User: The target is a HIT domain-containing protein from Chloroflexota, possibly just one domain of it.

Target sequence: MTFERLYTPWRMKYIISNEQKKGCVFCDKLQQDASHDRENLVVYRAEETFVLMNLFPYNVGHLMILPRRHCAHLTDMPRETQFEMMLLTTYFTEILAAILNPEGFNVGINVGKAAGAGIDSHLHLHIVPRWEGDSNFMPVLGQTRVLPEELEITYDKILAEMKNHPPPTL

Starting minibinder: QIYEEKMEELKELLRDMRENPDDLEEHAEELEEMIEEVREEKEELEESEEDYYSEIELLSMMEEYLRFLLQDIRVNIEKRRRRRQ

Predicted complex (target, then binder):
């Protein structure tokens, strides 16, 4: 009861829209028209979250799922946003499995700079595909490490697979 | 723009790593230099009266990535030493 009063879908949409921060690299991509999504590596725009391909991928297919709301602390992330984030995590591991055939995934959030977050002001959940031996420098460069100009190849593959396997709705 | 210049340098370094995968120590040194350069440029922008918030964030993402690459290379240098012993 009390939690439901603090978490109203129409109020969350309003709050999320008003709490984006100009100059935040993630918020700025979300606020641009969807015609810029390919340029900005925006893979998907959901009700409470959005999905980016990481510009600096640890491995091919490295995605981030972010709250639309500019927030740095898990306690500031609404329940509906947290639920959607995990639902989309499941979905995108299936998409990546179909196009890349990874042997596993690292899924997680680095909260704060001490945890390794380069940007600690806007939470982002990492999805990193993994292969046995992908920490060996030579195999990773040949198979899993991505040059920046190669990102659009993976982006296009993800979008094509999403057409064959559409995302869930809440 | 400082970020764009550093991005071109990163692209060149990544290509060099792919083309010369055995030059681990040289790549580690190049990464260490680039990390220091990025950190210094961020400090300069942070001290400016102008608002460079977005560029500082982009450089921070790049620094995180450079540190990941350096750690990965250092692990592989150690693996190489153990195999040769």
């Amino acid at each position: 009861m009390t939690f439901e009063r603090l978490y109203t879908p129409w109020r969350m949409k309003y709050i999320i829209s008003n709490e984006q921060k100009k100059g935040c690299v993630f918020c700025d991509k979300l606020q641009q028209d969807a015609s810029h999504d390919r340029e900005n590596l925006v893979v998907y725009r959901a009700e409470e979250t959005f999905v980016l391909m990481n510009l600096f991928p640890y491995n091919v297919g490295h995605l981030m799922i972010l709250p639309r709301r500019h927030c740095a602390h898990l306690t500031d992330m609404p329940r509906e946003t947290q639920f959607e984030m995990m639902l989309l995590t499941t979905y995108f591991t299936e998409i990546l499995a179909a196009i890349l055939n990874p042997e596993g995934f690292n899924v997680g959030i680095n909260v704060g700079k001490a945890a390794g977050a380069g940007i600690d002001s806007h939470l982002h959940l990492h999805i990193v595909p993994r292969w046995e031996g992908d920490s060996n420098f030579m195999p990773v460069l040949g198979q899993t490490r991505v040059l920046p100009e190669e990102l659009e190849i993976t982006y296009d593959k993800i979008l094509a697979e999403m057409k064959n396997h559409p995302p869930p709705t809440l | 723009q400082i970020y764009e210049e550093k991005m071109e340098e990163l692209k060149e370094l990544l290509r060099d790593m792919r083309e010369n995968p055995d030059d681990l120590e040289e790549h580690a040194e190049e990464l260490e230099e680039m990390i220091e350069e990025v950190r210094e440029e961020k400090e300069e922008l942070e001290e400016s009266e102008e608002d460079y918030y977005s560029e500082i964030e982009l450089l921070s993402m790049m620094e995180e990535y450079l540190r990941f690459l350096l750690q990965d290379i250092r692990v592989n240098i150690e693996k190489r030493r153990r195999r040769r012993q």

What is the site like?

Advisor: It is largely made of target loops, with greasy side chains such as F56, Y58, I119 and L147, exposed backbone around G23 and G118, and the acidic E149 and E150 nearby. The binder meets it mainly with helices 1 and 3. Every structure and outcome here is computed by a prediction model, and none is measured. Each mutant is compared with the baseline, the best design so far.

User: What happens with Y53S, E57Q and M61Q together?

Advisor: Computed binding is about unchanged, so the starting design remains the baseline. Serine at 53 gives up the tyrosine's hold on target K21. Q57 loses the hydrogen bond to target S121 but adds one to the G23 backbone, while Q61 keeps target F56 and I119 and loses F26. These gains and losses may cancel.

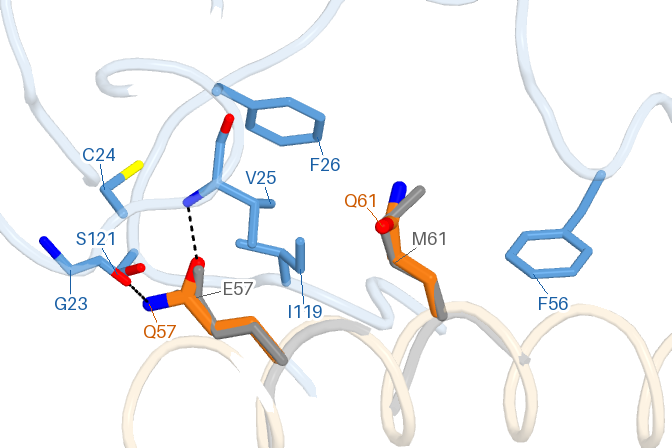
E57Q and M61Q near target G23, V25, F56 and I119, with old side chains gray, new ones orange and target residues blue. Throughout, dashed lines are the polar contacts of just the one model drawn; only those that persist from model to model count as bonds in the text.

User: And Y3F with M62W?

Advisor: This mutant is expected to be a weaker binder and is dropped. Position 3 shifts from target F56 to L55, and W62 touches F56 as the methionine does. Binder L10 loses F56, and the salt bridge to target E149 passes from R15 to K11. The bulky tryptophan may displace helix 1, but neither swap is isolated here.

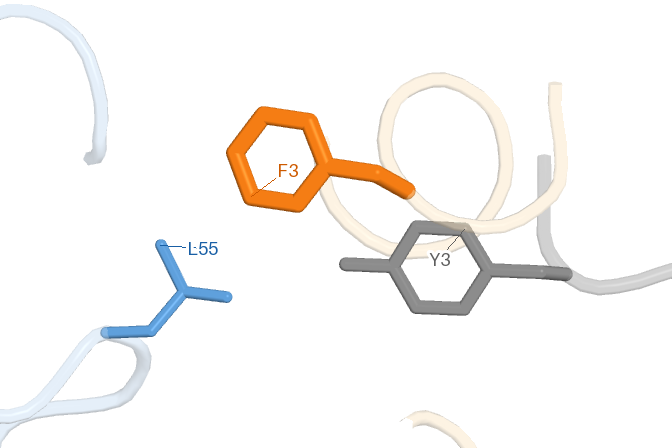
Y3F beside target L55, with the old binder laid onto the new pose.

User: How about S54Y, E57Q and E64N?

Advisor: Computed binding goes up, and all three enter the baseline. The serine at 54 only hydrogen-bonds to the target's G23 backbone, whereas tyrosine covers G23 and V25 and hydrogen-bonds to D28. Q57 bonds to the backbone of both G23 and V25. N64 trades bonds to target Y58 and G118 for one to the G116 backbone. Amides can donate hydrogen bonds to backbone carbonyls, which glutamate normally cannot, though the credit belongs to the set.

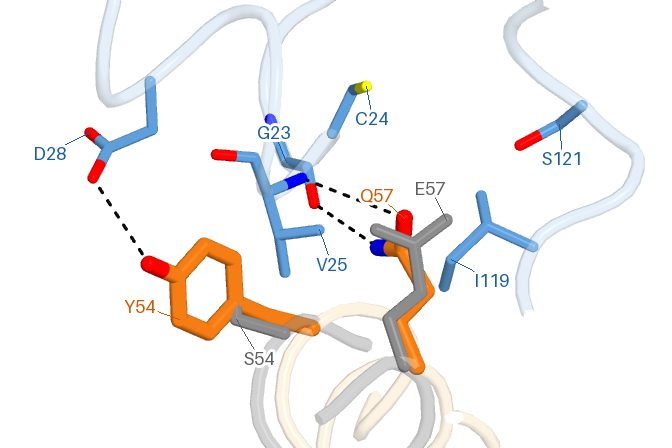
E57Q and S54Y with target G23, V25, D28 and I119.

User: What do Y3H and N64Y do?

Advisor: They are predicted to be severely damaging, and neither is kept. Position 3 goes from grazing target L55 and F56 to no lasting contact. Y64 keeps the bond to target G116 and adds contact with Y58, but the hydrogen bonds from binder Y54 to D28 and from Q57 to V25 disappear. The large ring may push helix 3 out of place, although the histidine could share the blame.

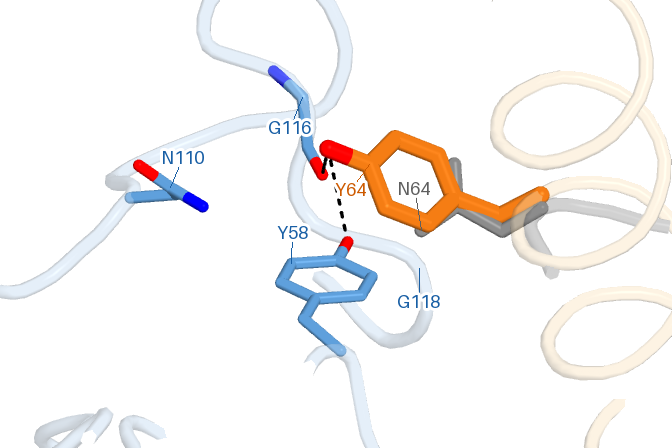
N64Y among target Y58, G116 and G118.

User: And L58Y in the binder?

Advisor: It is predicted to be tolerated, with no real gain, so leucine stays. The side chain leaves target V25 for L55 and F56, while binder Y54 loses its bond to D28. This looks like an even trade between neighboring patches.

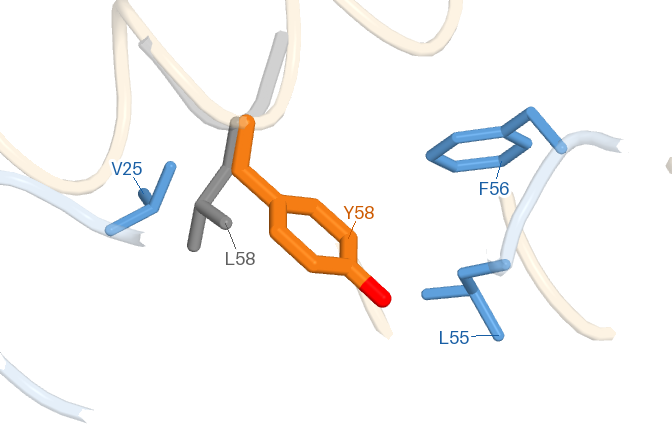
Binder L58Y with target V25, L55 and F56.

User: What about Y3F alone?

Advisor: This swap is expected to enhance affinity and joins the baseline. Here the tyrosine only brushes target L55 and F56, while phenylalanine settles against F56. Removing the hydroxyl probably suits that greasy surface. It also casts suspicion on M62W in the earlier pair, though the baseline has since changed.

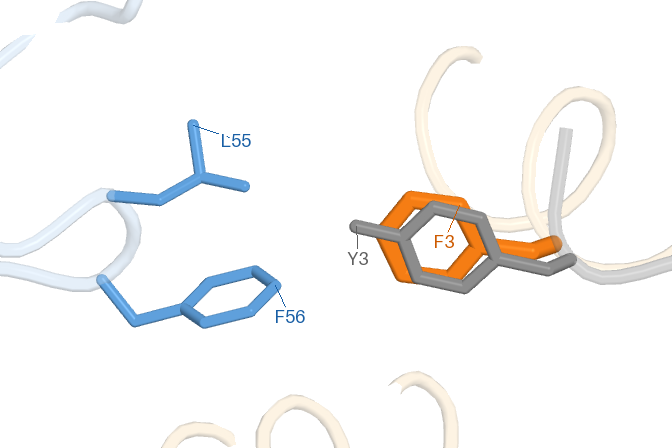
Y3F next to target L55 and F56.

User: How does M61S with K79S fare?

Advisor: Computed binding goes down, so the baseline holds. M61 reaches both target F56 and I119, but serine reaches only F56. Position 79 loses just a faint contact with target N136. Since glutamine at 61 retains both partners in a tolerated mutant, lost length is a plausible cause, though the swaps are not separated.

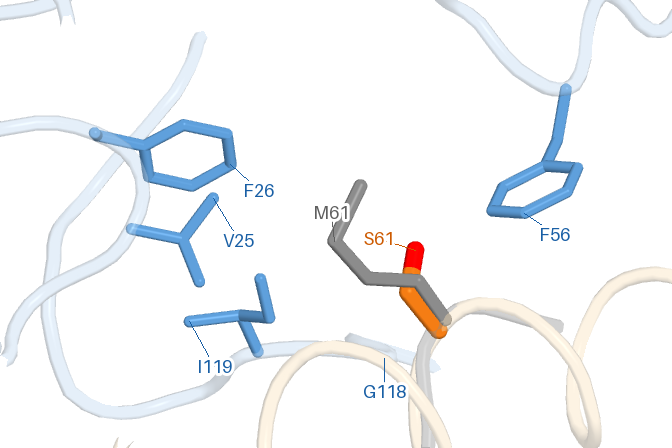
M61S with target F56, I119 and nearby residues.

User: And S60Y?

Advisor: It is expected to reduce affinity and is discarded. The serine hardly meets target G118, and the tyrosine rests on it, but binder Y65 loses contact with target Y58. A ring against this glycine may disturb more useful packing nearby.

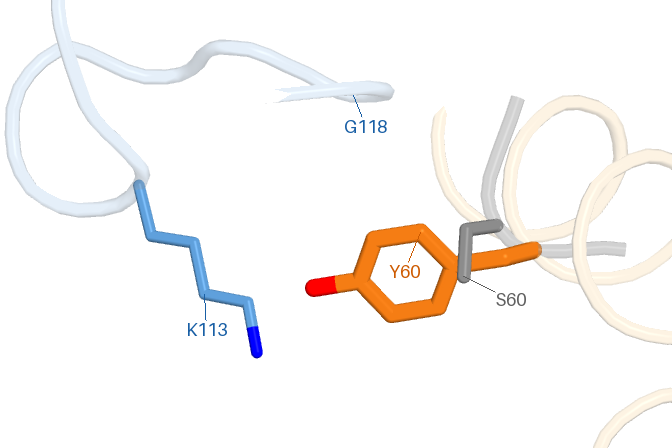
S60Y near target K113 and G118.

User: What comes of F68L and D72E?

Advisor: A weaker binder is expected, so both are left behind. L68 keeps target Y58 but loses the phenylalanine's contact with R145. E72 retains the salt bridge to R145 and bonds to Y58, yet gives up S135 and F137. Binder Y65 also loses target Y58. Thinner aromatic packing may be the cost, but either swap could be responsible.

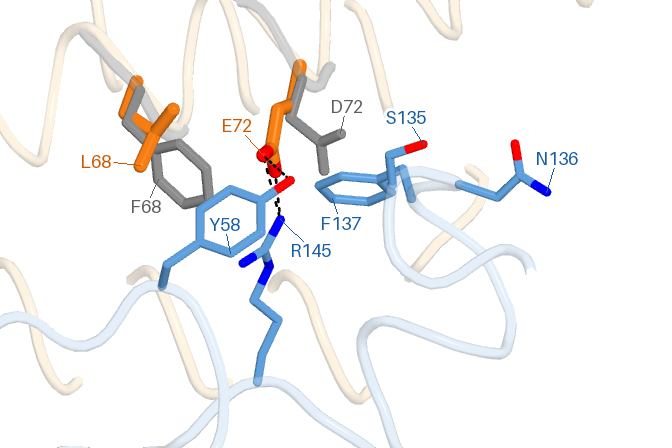
D72E and F68L with target Y58, S135, F137 and R145.

User: And Y53S combined with D72R?

Advisor: The pair is predicted to be advantageous and is carried forward. S53 drops the tyrosine's contacts with target K21 and S121 and only skims G23. R72 gives up the salt bridge to target R145 and lies loosely near Y58, D134 and F137. Meanwhile, binder M7 gains target P148, and R18 moves its backbone bond from R145 to T144. The swapped residues' contacts do not explain the gain, but that salt bridge appears dispensable.

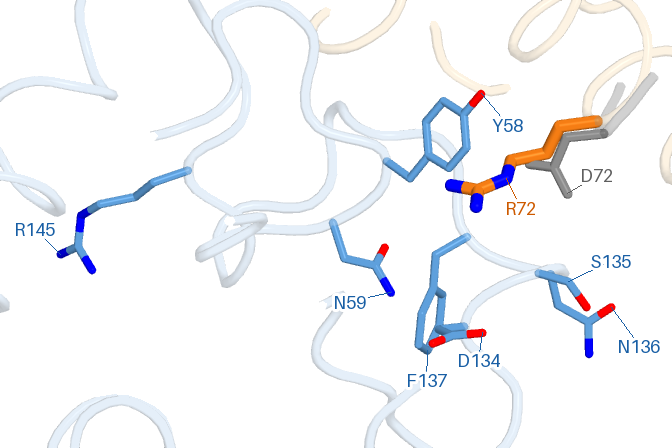
D72R near target Y58, D134, F137 and R145.

User: What does L10I do?

Advisor: Computed binding goes down, and leucine is retained. L10 sits against target F56, which isoleucine scarcely reaches, and binder Y65 loses target Y58. The isomers differ in where they branch, so shape seems to matter as well as greasiness.

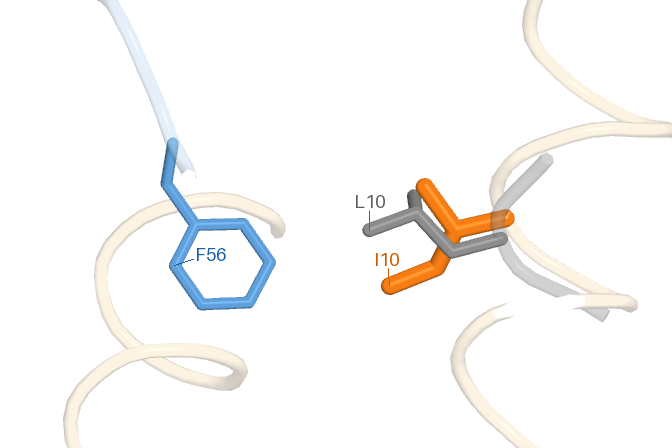
L10I beside target F56.

User: How about L10F with R18F?

Advisor: These are predicted to be damaging and are not adopted. F10 still contacts target F56, though binder M7 loses P148. R18 bonds to the target's T144 backbone, lies along L147 and forms a salt bridge with E150, and phenylalanine exchanges all that for contact with G142. That is the likelier cause, but F10 may contribute.

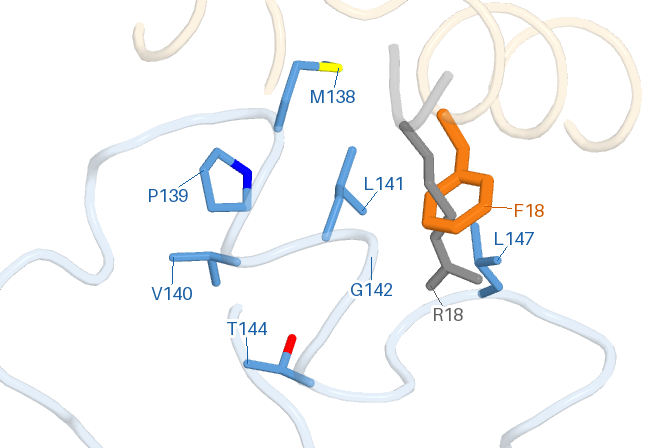
R18F with target G142, T144, L147 and the surrounding loop.

User: And L24F?

Advisor: Computed binding holds about level, leaving the baseline as it is. This helix 2 position switches from target M138 to F137, apparently exchanging one hydrophobic contact for a comparable one.

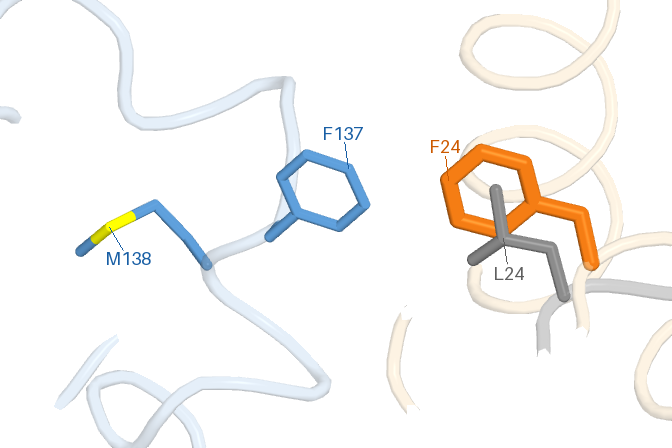
L24F alongside target F137 and M138.

User: What is the effect of Q57S?

Advisor: The mutant is expected to bind more weakly, so glutamine stays. Serine still touches target V25 and I119 but loses the hydrogen bonds to the G23 and V25 backbone. It is probably too short to bridge a gap that glutamine spans, as the original glutamate does to V25.

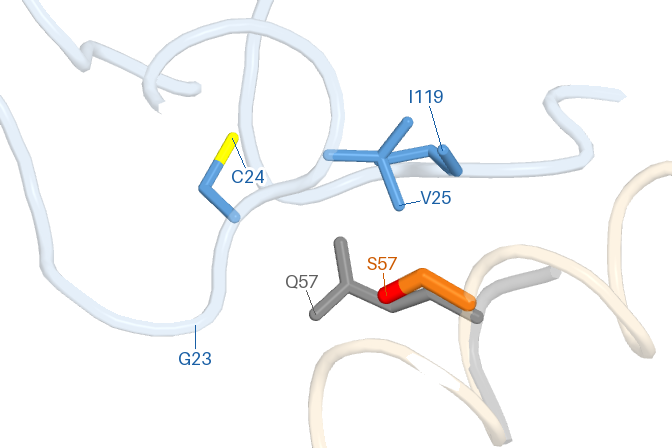
Q57S with target G23, C24, V25 and I119.

User: What about L14F and Y65R?

Advisor: Computed binding goes down sharply, and both are rejected. F14 keeps target L147 and adds V146. R65 keeps the tyrosine's partners, target F56 and Y58, and adds a bond to the P57 backbone. The contacts alone do not account for the fall. Putting a charge between aromatic rings may be costly, or F14 may crowd its surroundings.

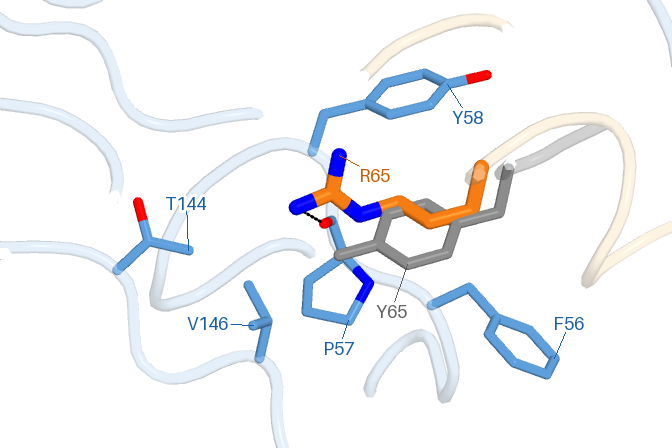
Y65R among target F56, P57 and Y58.

User: And R72L?

Advisor: It is predicted to be tolerated without improving anything, so arginine remains. Leucine replaces the arginine's glancing contacts with packing on target S135 and V140. A positive charge therefore seems unnecessary at this position.

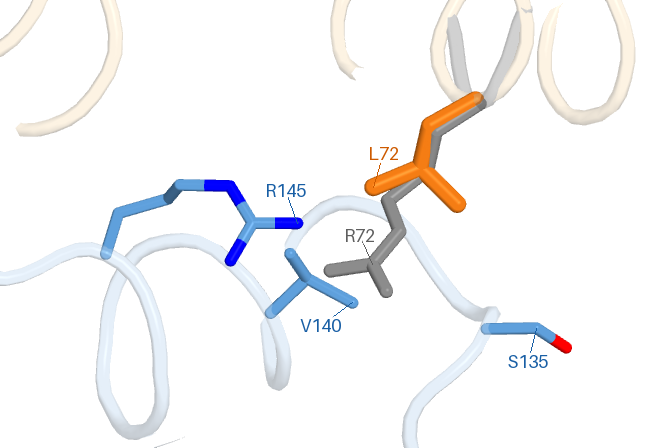
R72L near target S135, V140 and R145, with the old binder laid onto the new pose.

User: What does N76Q change?

Advisor: Computed binding barely moves, and the baseline keeps asparagine. N76 bonds to the target's S135 backbone and touches N136, while the longer glutamine bonds to the M138 backbone. This stretch seems to accept either amide.

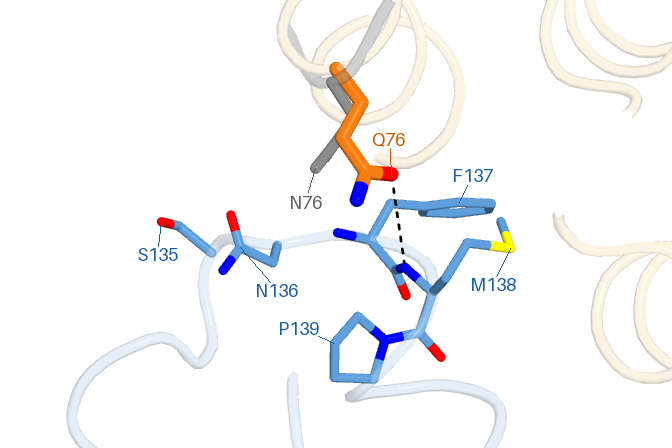
N76Q with target S135, N136 and M138.

User: Which design comes out best overall?

Advisor: The one carrying Y3F, Y53S, S54Y, E57Q, E64N and D72R. It is expected to be a much stronger binder than the start, and its interface is predicted with confidence.

Final sequence: QIFEEKMEELKELLRDMRENPDDLEEHAEELEEMIEEVREEKEELEESEEDYSYEIQLLSMMENYLRFLLQRIRVNIEKRRRRRQ

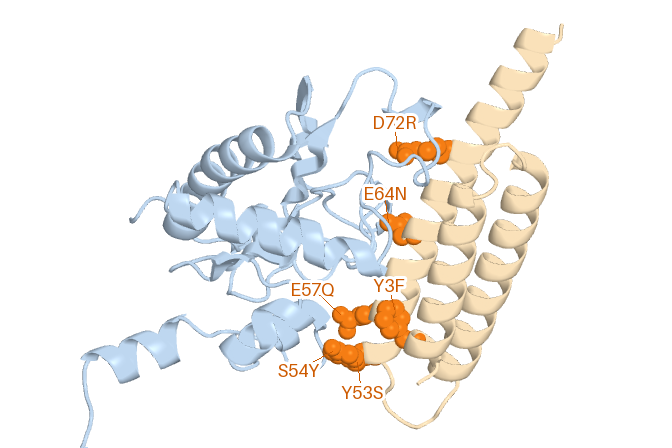
The whole final complex, with the target pale blue, the binder pale orange and side chains that differ from the start as orange spheres.

User: So what does this target want from a binder?

Advisor: The predictions favor a hydrophobic cluster around target F56 and Y58, supplied by binder F3, M7, L10, M61, M62, Y65 and F68. Single swaps support phenylalanine over tyrosine at 3 and leucine over isoleucine at 10. They also support glutamine over serine at 57, where it reaches the target's G23 and V25 backbone.

With less certainty, since these come from combined swaps, the predictions favor tyrosine at binder position 54 toward target D28, a small amide at 64 toward G116, a long side chain at 61, and arginine at 18 toward E150. Binder positions 24, 58, 72 and 76 each accept an alternative.

They argue against tyrosine at 60 and, more tentatively, against added bulk at 14, 62 or 64, a smaller residue at 68, or a charge at 65. Extra contacts at one position do not ensure better computed binding, particularly when neighboring residues lose theirs.